A helical surface crowded with acids and bases, with nonpolar side chains scattered among them, asks a binder to cover the greasy spots without stranding the charges. That is the problem posed by this site on the MTTase N-terminal domain of RimO, the ribosomal protein uS12 methylthiotransferase of Cytophaga hutchinsonii. All structures and binding effects here are computed, not measured.

Target: TKVNIVTLGCSKNLVDSENLLTQLRGNGIEAEHESKNDNSNVVVINTCGFIDNAKQESIDTILRYIDAKENGLIDKIYVSGCLSQRYKDDMEREMPQVDAFFGSNELPAILKKFRA

Starting nanobody: EVQLVESGGGVVQPGGSLRLSCAASGFTFSTRAMYWYRQAAGIERELIASISRTGRTDYVDSVKGRFTISRDNSENTMYLQMNSLRAEDTGLYYCASEAIHLREPSFEEMDYWGQGTLVTVSS

The two are predicted to dock like this:
């Protein structure tokens, strides 16, 4: 399992993504933040819905990874952050290809997906 | 710059039909949810129909069975086919757009609005 963390929006999301990266690595999971040479099979998309353009950017990013999953390039998509927190039910209905949605303060729940 | 432009409104007798169009530009139409709202004189603007990026539709009870929302992503256009029109369908019809298909959207959640097209149903 190799994880790529993709961060959208503000500096708070960047800090949250860095905390997740540290915890994944501390649990022995290979992970990168914003990998340029991406051979990961799991993506965690930390979304932003605070400003107008951030919502569309977040949705477009999720849709791009959904296309990648449907083409067999990645295995799992996890989505977190404030957009996911605000619109979880609507997003689950619209994007069933996403494996799980998490809110902004749900790092422990994300980590549980990687425990044996 | 984003534009939503409605057309197809007009005067029609009760029981008649009209087809409204909403032409979109300035954003990626295929990834957005689209909405029709209606405003009668003296009444707040109300949602009447919506369609997700993948074509899933929702309608308010007063128009179910009579109105059909659809989209053509190759033409960046949303449509509203209105059949069996009634006097209470008279009003200004607006298209709107949001990144996510919301089951219960508020007015403030719509990113973009058109200017509206007038539908008058009278004998």
């Amino acid at each position: 399992t190799k994880v790529n963390i993709v961060t959208l929006g503000c500096s708070k999301n960047l800090v949250d993504s860095e905390n997740l990266l540290t915890q994944l690595r501390g649990n022995g999971i290979e992970a990168e933040h914003e990998s340029k040479n991406d051979n990961s099979n799991v993506v965690v998309i930390n979304t932003c819905g605070f400003i107008d353009n951030a919502k569309q950017e977040s949705i477009d990013t999720i849709l791009r990874y959904i296309d990648a999953k449907e083409n067999g390039l990645i295995d799992k998509i996890y989505v977190s952050g404030c957009l996911s927190q605000r619109y979880k039910d609507d997003m689950e209905r619209e994007m069933p290809q996403v494996d799980a949605f998490f809110g902004s303060n749900e790092l422990p729940a994300i980590l549980k997906k990687f425990r044996a | 710059e984003v534009q939503l432009v409605e057309s197809g409104g007009g005067v029609v007798q009760p029981g008649g039909s009209l087809r409204l169009s909403c032409a979109a530009s300035g954003f990626t139409f295929s990834t957005r949810a689209m909405y029709w709202y209606r405003q009668a004189a003296g009444i707040e603007r109300e949602l009447i129909a919506s369609i997700s990026r993948t074509g899933r539709t929702d309608y308010v009870d007063s128009v179910k069975g009579r109105f059909t929302i659809s989209r053509d992503n190759s033409e960046n256009t949303m449509y509203l086919q209105m059949n069996s029109l009634r006097a209470e369908d008279t009003g200004l019809y607006y298209c709107a757009s949001e990144a996510i298909h919301l089951r219960e959207p508020s007015f403030e959640e719509m990113d973009y609005w058109g200017q509206g097209t007038l539908v008058t149903v009278s004998s």

Numbering is sequential along each chain. Every mutation is in the nanobody, and each mutant is built on and compared with the template, the best design so far.

## R53→Y, E98→Y

In CDR2, R53 touches target L63 and hydrogen-bonds to the target's E94 backbone; in CDR3, E98 pairs with target K55. Predicted binding is weaker in this mutant than in the template. Y53 keeps the L63 contact, Y98 hydrogen-bonds to target K55 and Y87, and polar contacts appear elsewhere, so the contacts do not readily explain the decline.

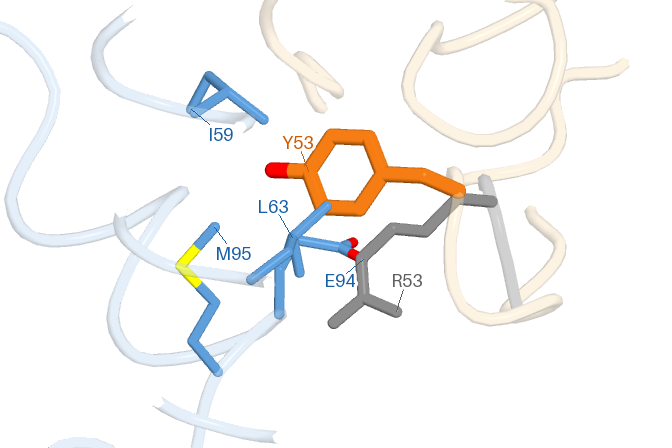
R53→Y near target I59, L63 and E94, with the old side chain gray, the new one orange and target residues blue. The close-ups each come from a single predicted structure, whose polar contacts are dashed; the text goes by what most predictions agree on, which may be fewer bonds.

## R56→W, R103→N

R56 (CDR2) forms a salt bridge with target E94, and R103 (CDR3) a backbone hydrogen bond with target D90. Both lie against the target's like-charged R93. Modelling suggests that these mutations greatly hinder recognition. No reliable complex emerges, and neither change can be blamed alone.

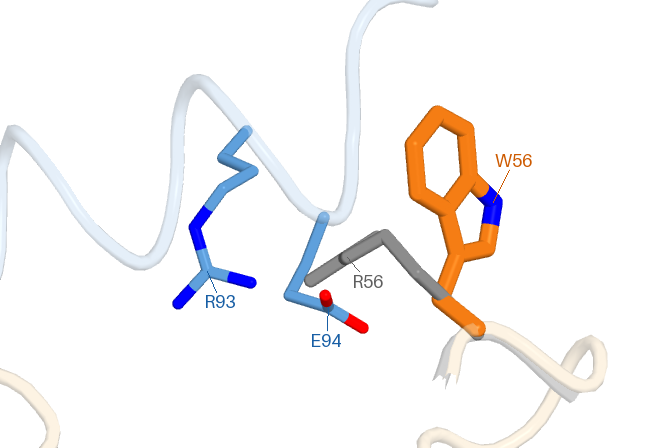
R56→W overlaid on the template's pose, near target R93 and E94.

## R32→K, D111→Y

R32 (CDR1) hydrogen-bonds to target Q56, while D111 (CDR3) sits near another acid, target D52. The predicted fit is far worse than the template's. The mutant's placement is uncertain; lysine's shorter reach or tyrosine's bulk could be responsible.

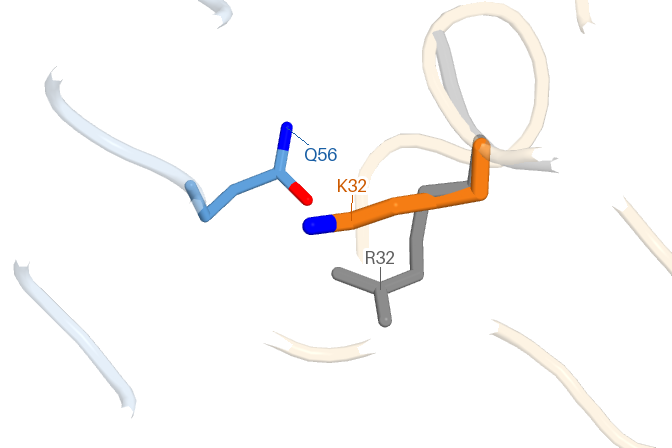
R32→K overlaid on the template's pose, near target Q56.

## T31→F, D111→Q

T31 (CDR1) rests on target L63, and D111 neighbours target D52. With both mutations introduced, computed binding declines sharply. There is no dependable arrangement to inspect, though phenylalanine may be too large for the threonine's space.

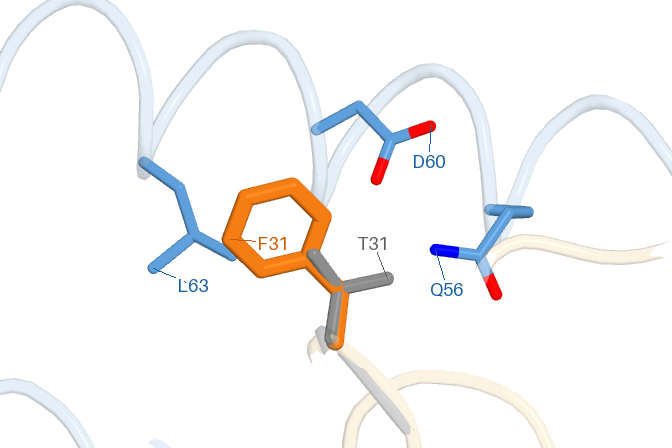
T31→F overlaid on the template's pose, near target Q56, D60 and L63.

## S52→Y

S52 (CDR2) only grazes target E94. In the S52→Y mutant, predicted binding is far weaker than in the template. The nanobody finds no settled position after this single change, suggesting that there is little room here for a ring.

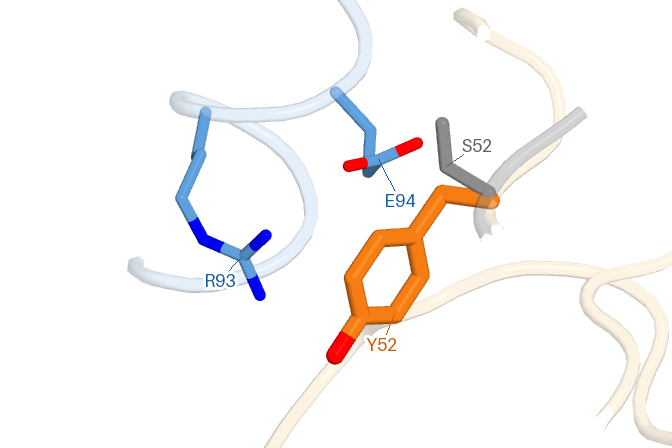
S52→Y overlaid on the template's pose, near target R93 and E94.

## S52→R, D111→G

These mutations replace the serine beside target E94 and the aspartate near target D52. The model suggests that they severely impair recognition, and it yields no trustworthy complex. Arginine could in principle pair with E94, but may crowd the site as tyrosine seems to; glycine may also loosen CDR3.

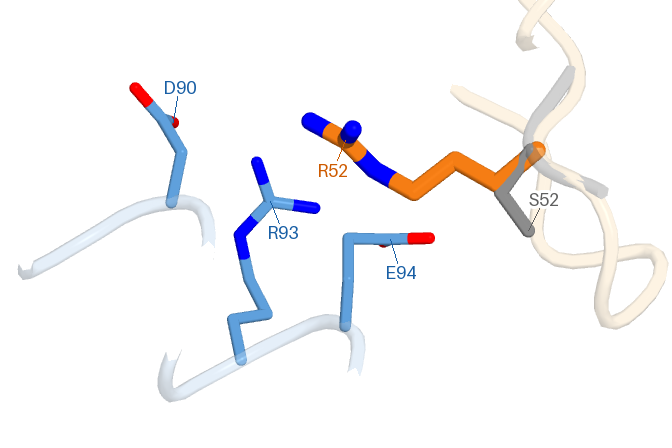
S52→R overlaid on the template's pose, near target D90, R93 and E94.

## E98→F

E98 lies against target K55 and forms a salt bridge with it. The predicted interface for E98→F is better than the template's, and this mutant becomes the template. F98 contacts target K55 and Y87, while binder A99 and I100 ease away from target Q56 and L83, respectively. The salt bridge appears dispensable, perhaps because it does not repay the cost of stripping water from glutamate.

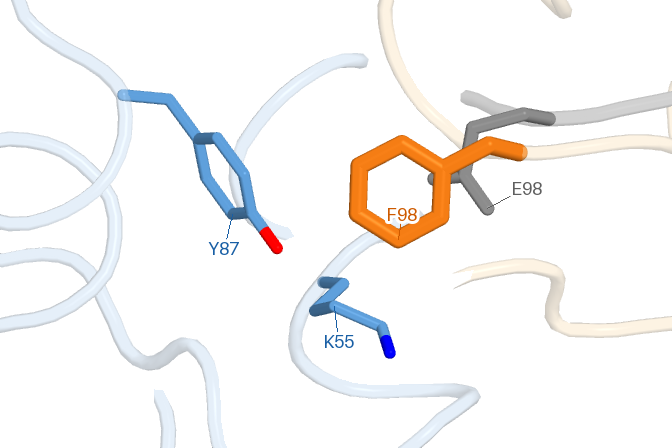
E98→F beside target K55 and Y87.

## R53→T, I100→P

R53 leans on target L63, and I100 (CDR3) nestles among target I59, Y87 and M91. When both are replaced, expected binding drops steeply. No clear binding mode remains. Proline plausibly sacrifices nonpolar contact and distorts the loop, although its effect is not isolated.

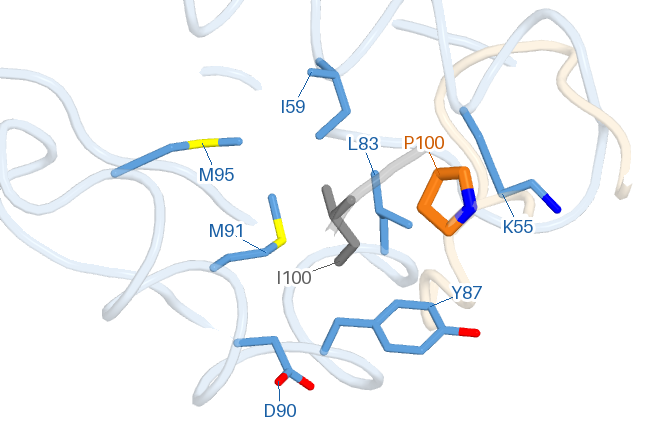
I100→P overlaid on the template's pose, among target I59, Y87 and M91.

## R32→N, H101→W

R32 hydrogen-bonds to target Q56; H101 (CDR3) touches target E94 and makes a backbone hydrogen bond with target R93. This mutant's modelled hold on the target is much weaker than the template's. Its contacts are unreliable, but asparagine may be too short, or tryptophan too large.

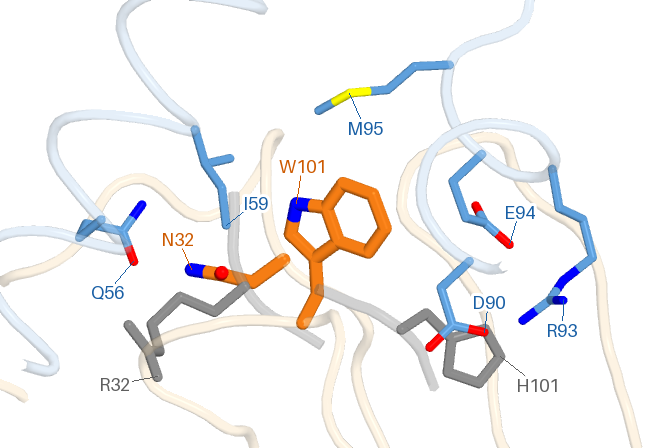
H101→W and R32→N with target Q56, R93 and E94.

## S52→D, L102→H

S52 brushes target E94, and L102 (CDR3) lies on target Y87 and D90. The calculations suggest that the pair strongly hinders recognition, leaving the complex ill defined. An acid beside E94 could be repelled, and histidine may cover Y87 less well than leucine.

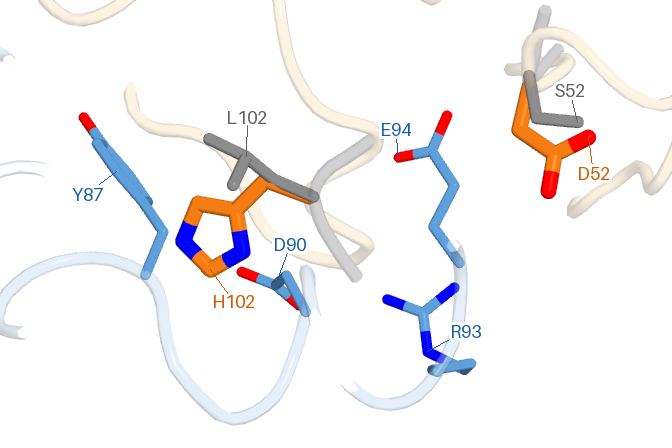
L102→H and S52→D with target Y87, D90, R93 and E94.

## R56→A, I100→Y

R56 pairs with target E94, while I100 sits among target I59, Y87 and M91. The computed fit is far poorer than the template's, with no convincing placement. Tyrosine may overfill the isoleucine's niche, though the loss of arginine confounds that reading.

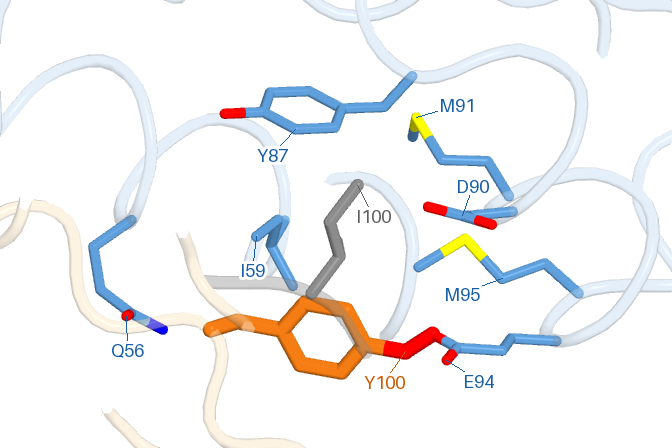
I100→Y among target I59, Y87, M91 and M95.

## A99→I, E109→D

In CDR3, A99 scarcely reaches target K55, Q56 and I59, and E109 pairs with target R86 and hydrogen-bonds to target Y87. When these mutations enter the template, predicted binding improves, and both are carried forward. I99 presses against target K55, Q56, I59 and L83, and D109 keeps both polar links, although binder F98 leaves K55. Better filling at position 99 is the likeliest reason, but neither change is tested alone.

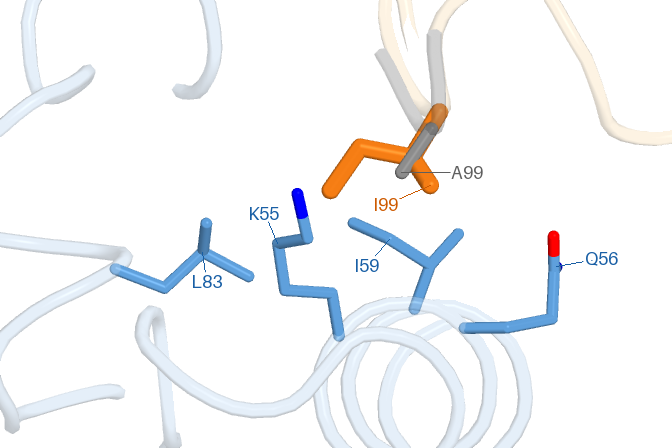
A99→I with target K55, Q56, I59 and L83.

## R103→K

R103 makes a backbone hydrogen bond with target D90 and lies against target R93. In the R103→K mutant, predicted binding is about as strong as in the template, which is retained. Lysine keeps the backbone bond and sheds the R93 contact, so the main chain may matter more here than the side chain's tip.

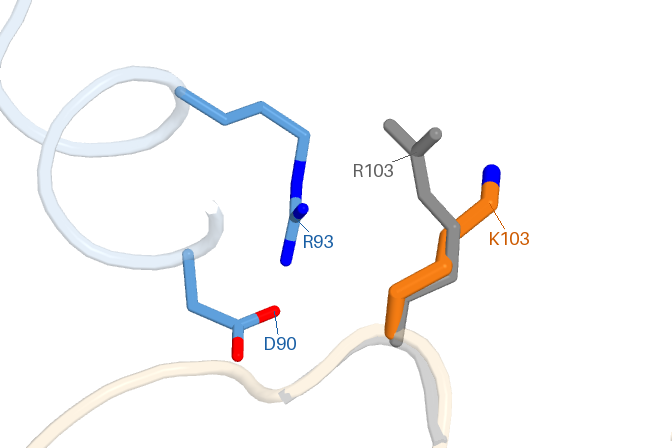
R103→K beside target D90 and R93.

## R32→L, I99→Q

R32 hydrogen-bonds to target Q56, and I99 covers target K55, Q56, I59 and L83. Our model suggests that these mutations greatly weaken recognition. L32 hardly reaches Q56 and Q99 loses L83, although binder F98 and I100 gain contacts. The missing hydrogen bond and a polar amide against target I59 could both contribute.

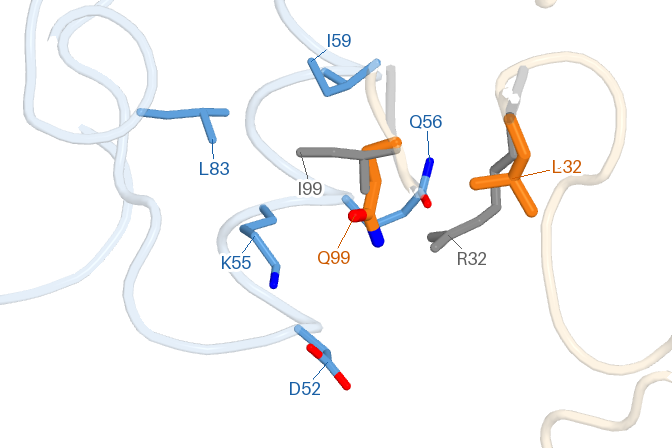
I99→Q and R32→L with target K55, Q56, I59 and L83.

## F98→S, F107→L

F98 rests on target Y87; F107, also in CDR3, has no lasting target contact. The predicted interface is better than the template's, and both mutations are kept. Neither new residue steadily touches the target, but binder R32 gains a salt bridge with target D52, and binder T28 meets target Q56. I99 trades target L83 for Y87, and I100 loses target I59. The benefit therefore seems indirect, perhaps from the loops resettling.

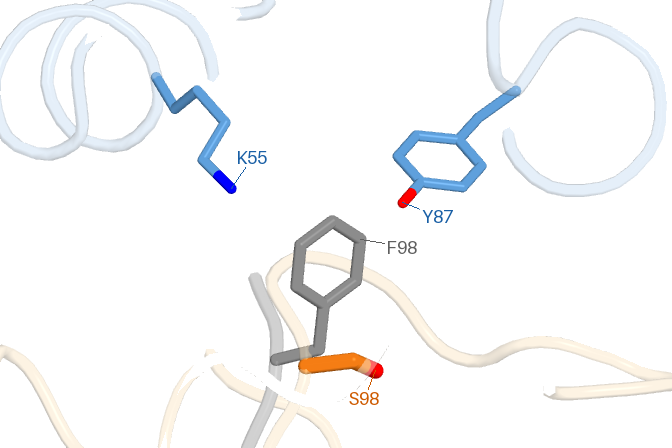
F98→S near target K55 and Y87.

## R53→K, L102→A

R53 contacts target L63, and L102 covers target Y87 and D90. With both mutations in the template, modelled binding falls sharply, and no reliable complex results. Alanine probably gives up leucine's cover of Y87, though the lysine may share responsibility.

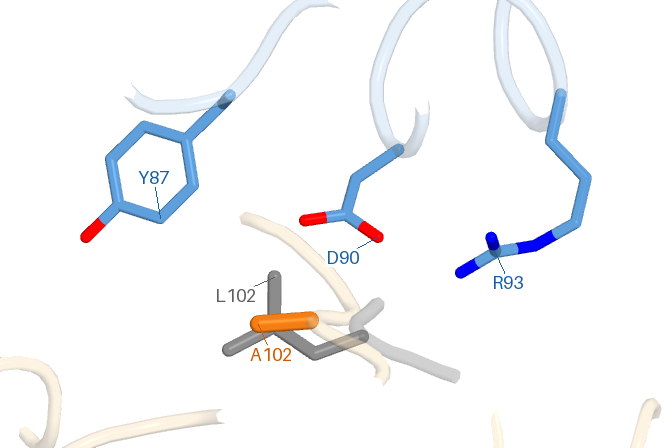
L102→A near target Y87, D90 and R93.

## R56→Y

R56 pairs with target E94 while sitting close to target R93. In the R56→Y mutant, expected binding roughly matches the template's, so the template stands. Y56 makes no persistent contact, and losing an attraction and a repulsion together may leave little net change.

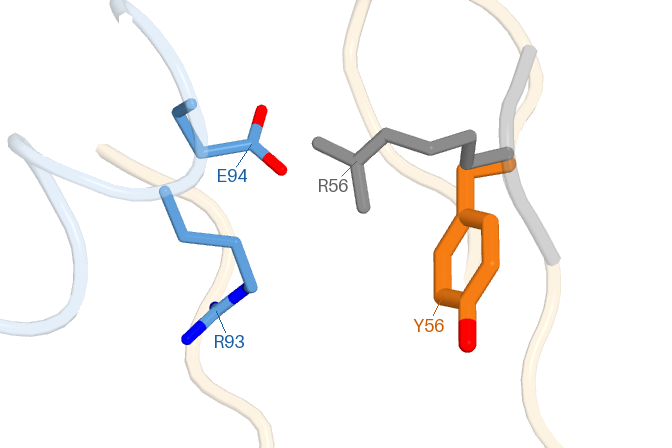
R56→Y near target R93 and E94.

## What the predictions favor

The best design carries E98→S, A99→I, F107→L and E109→D, and is predicted to bind far better than the start.

Its sequence: EVQLVESGGGVVQPGGSLRLSCAASGFTFSTRAMYWYRQAAGIERELIASISRTGRTDYVDSVKGRFTISRDNSENTMYLQMNSLRAEDTGLYYCASSIIHLREPSLEDMDYWGQGTLVTVSS

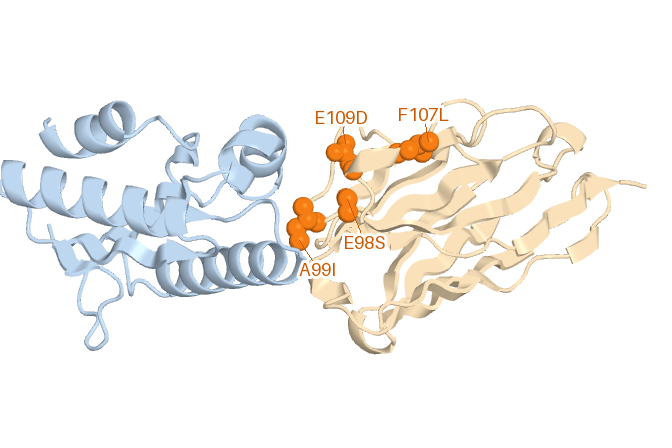
The final complex, with the target pale blue, the nanobody pale orange and side chains that differ from the start as orange spheres.

The predictions favor an aliphatic core in CDR3: I99 against target K55, Q56, I59 and Y87, I100 against target Y87 and M91, and L102 over target Y87 and D90. Polar links surround it. Binder H101 and R103 make backbone hydrogen bonds with target R93 and D90, and lysine serves about equally at 103. An acid at binder 109 meets target R86 and Y87, while binder R32 reaches target D52 and Q56. Salt bridges from binder positions 56 and 98 appear optional.

The clearest thing to avoid is bulk at binder position 52. Replacing binder T31, R32, R53, I100, H101, L102 or D111, or making position 99 polar, also accompanies weaker predicted binding, though always alongside a second mutation. Overall, the modelled site prefers snug, branched nonpolar side chains at its centre and complementary charges at its rim.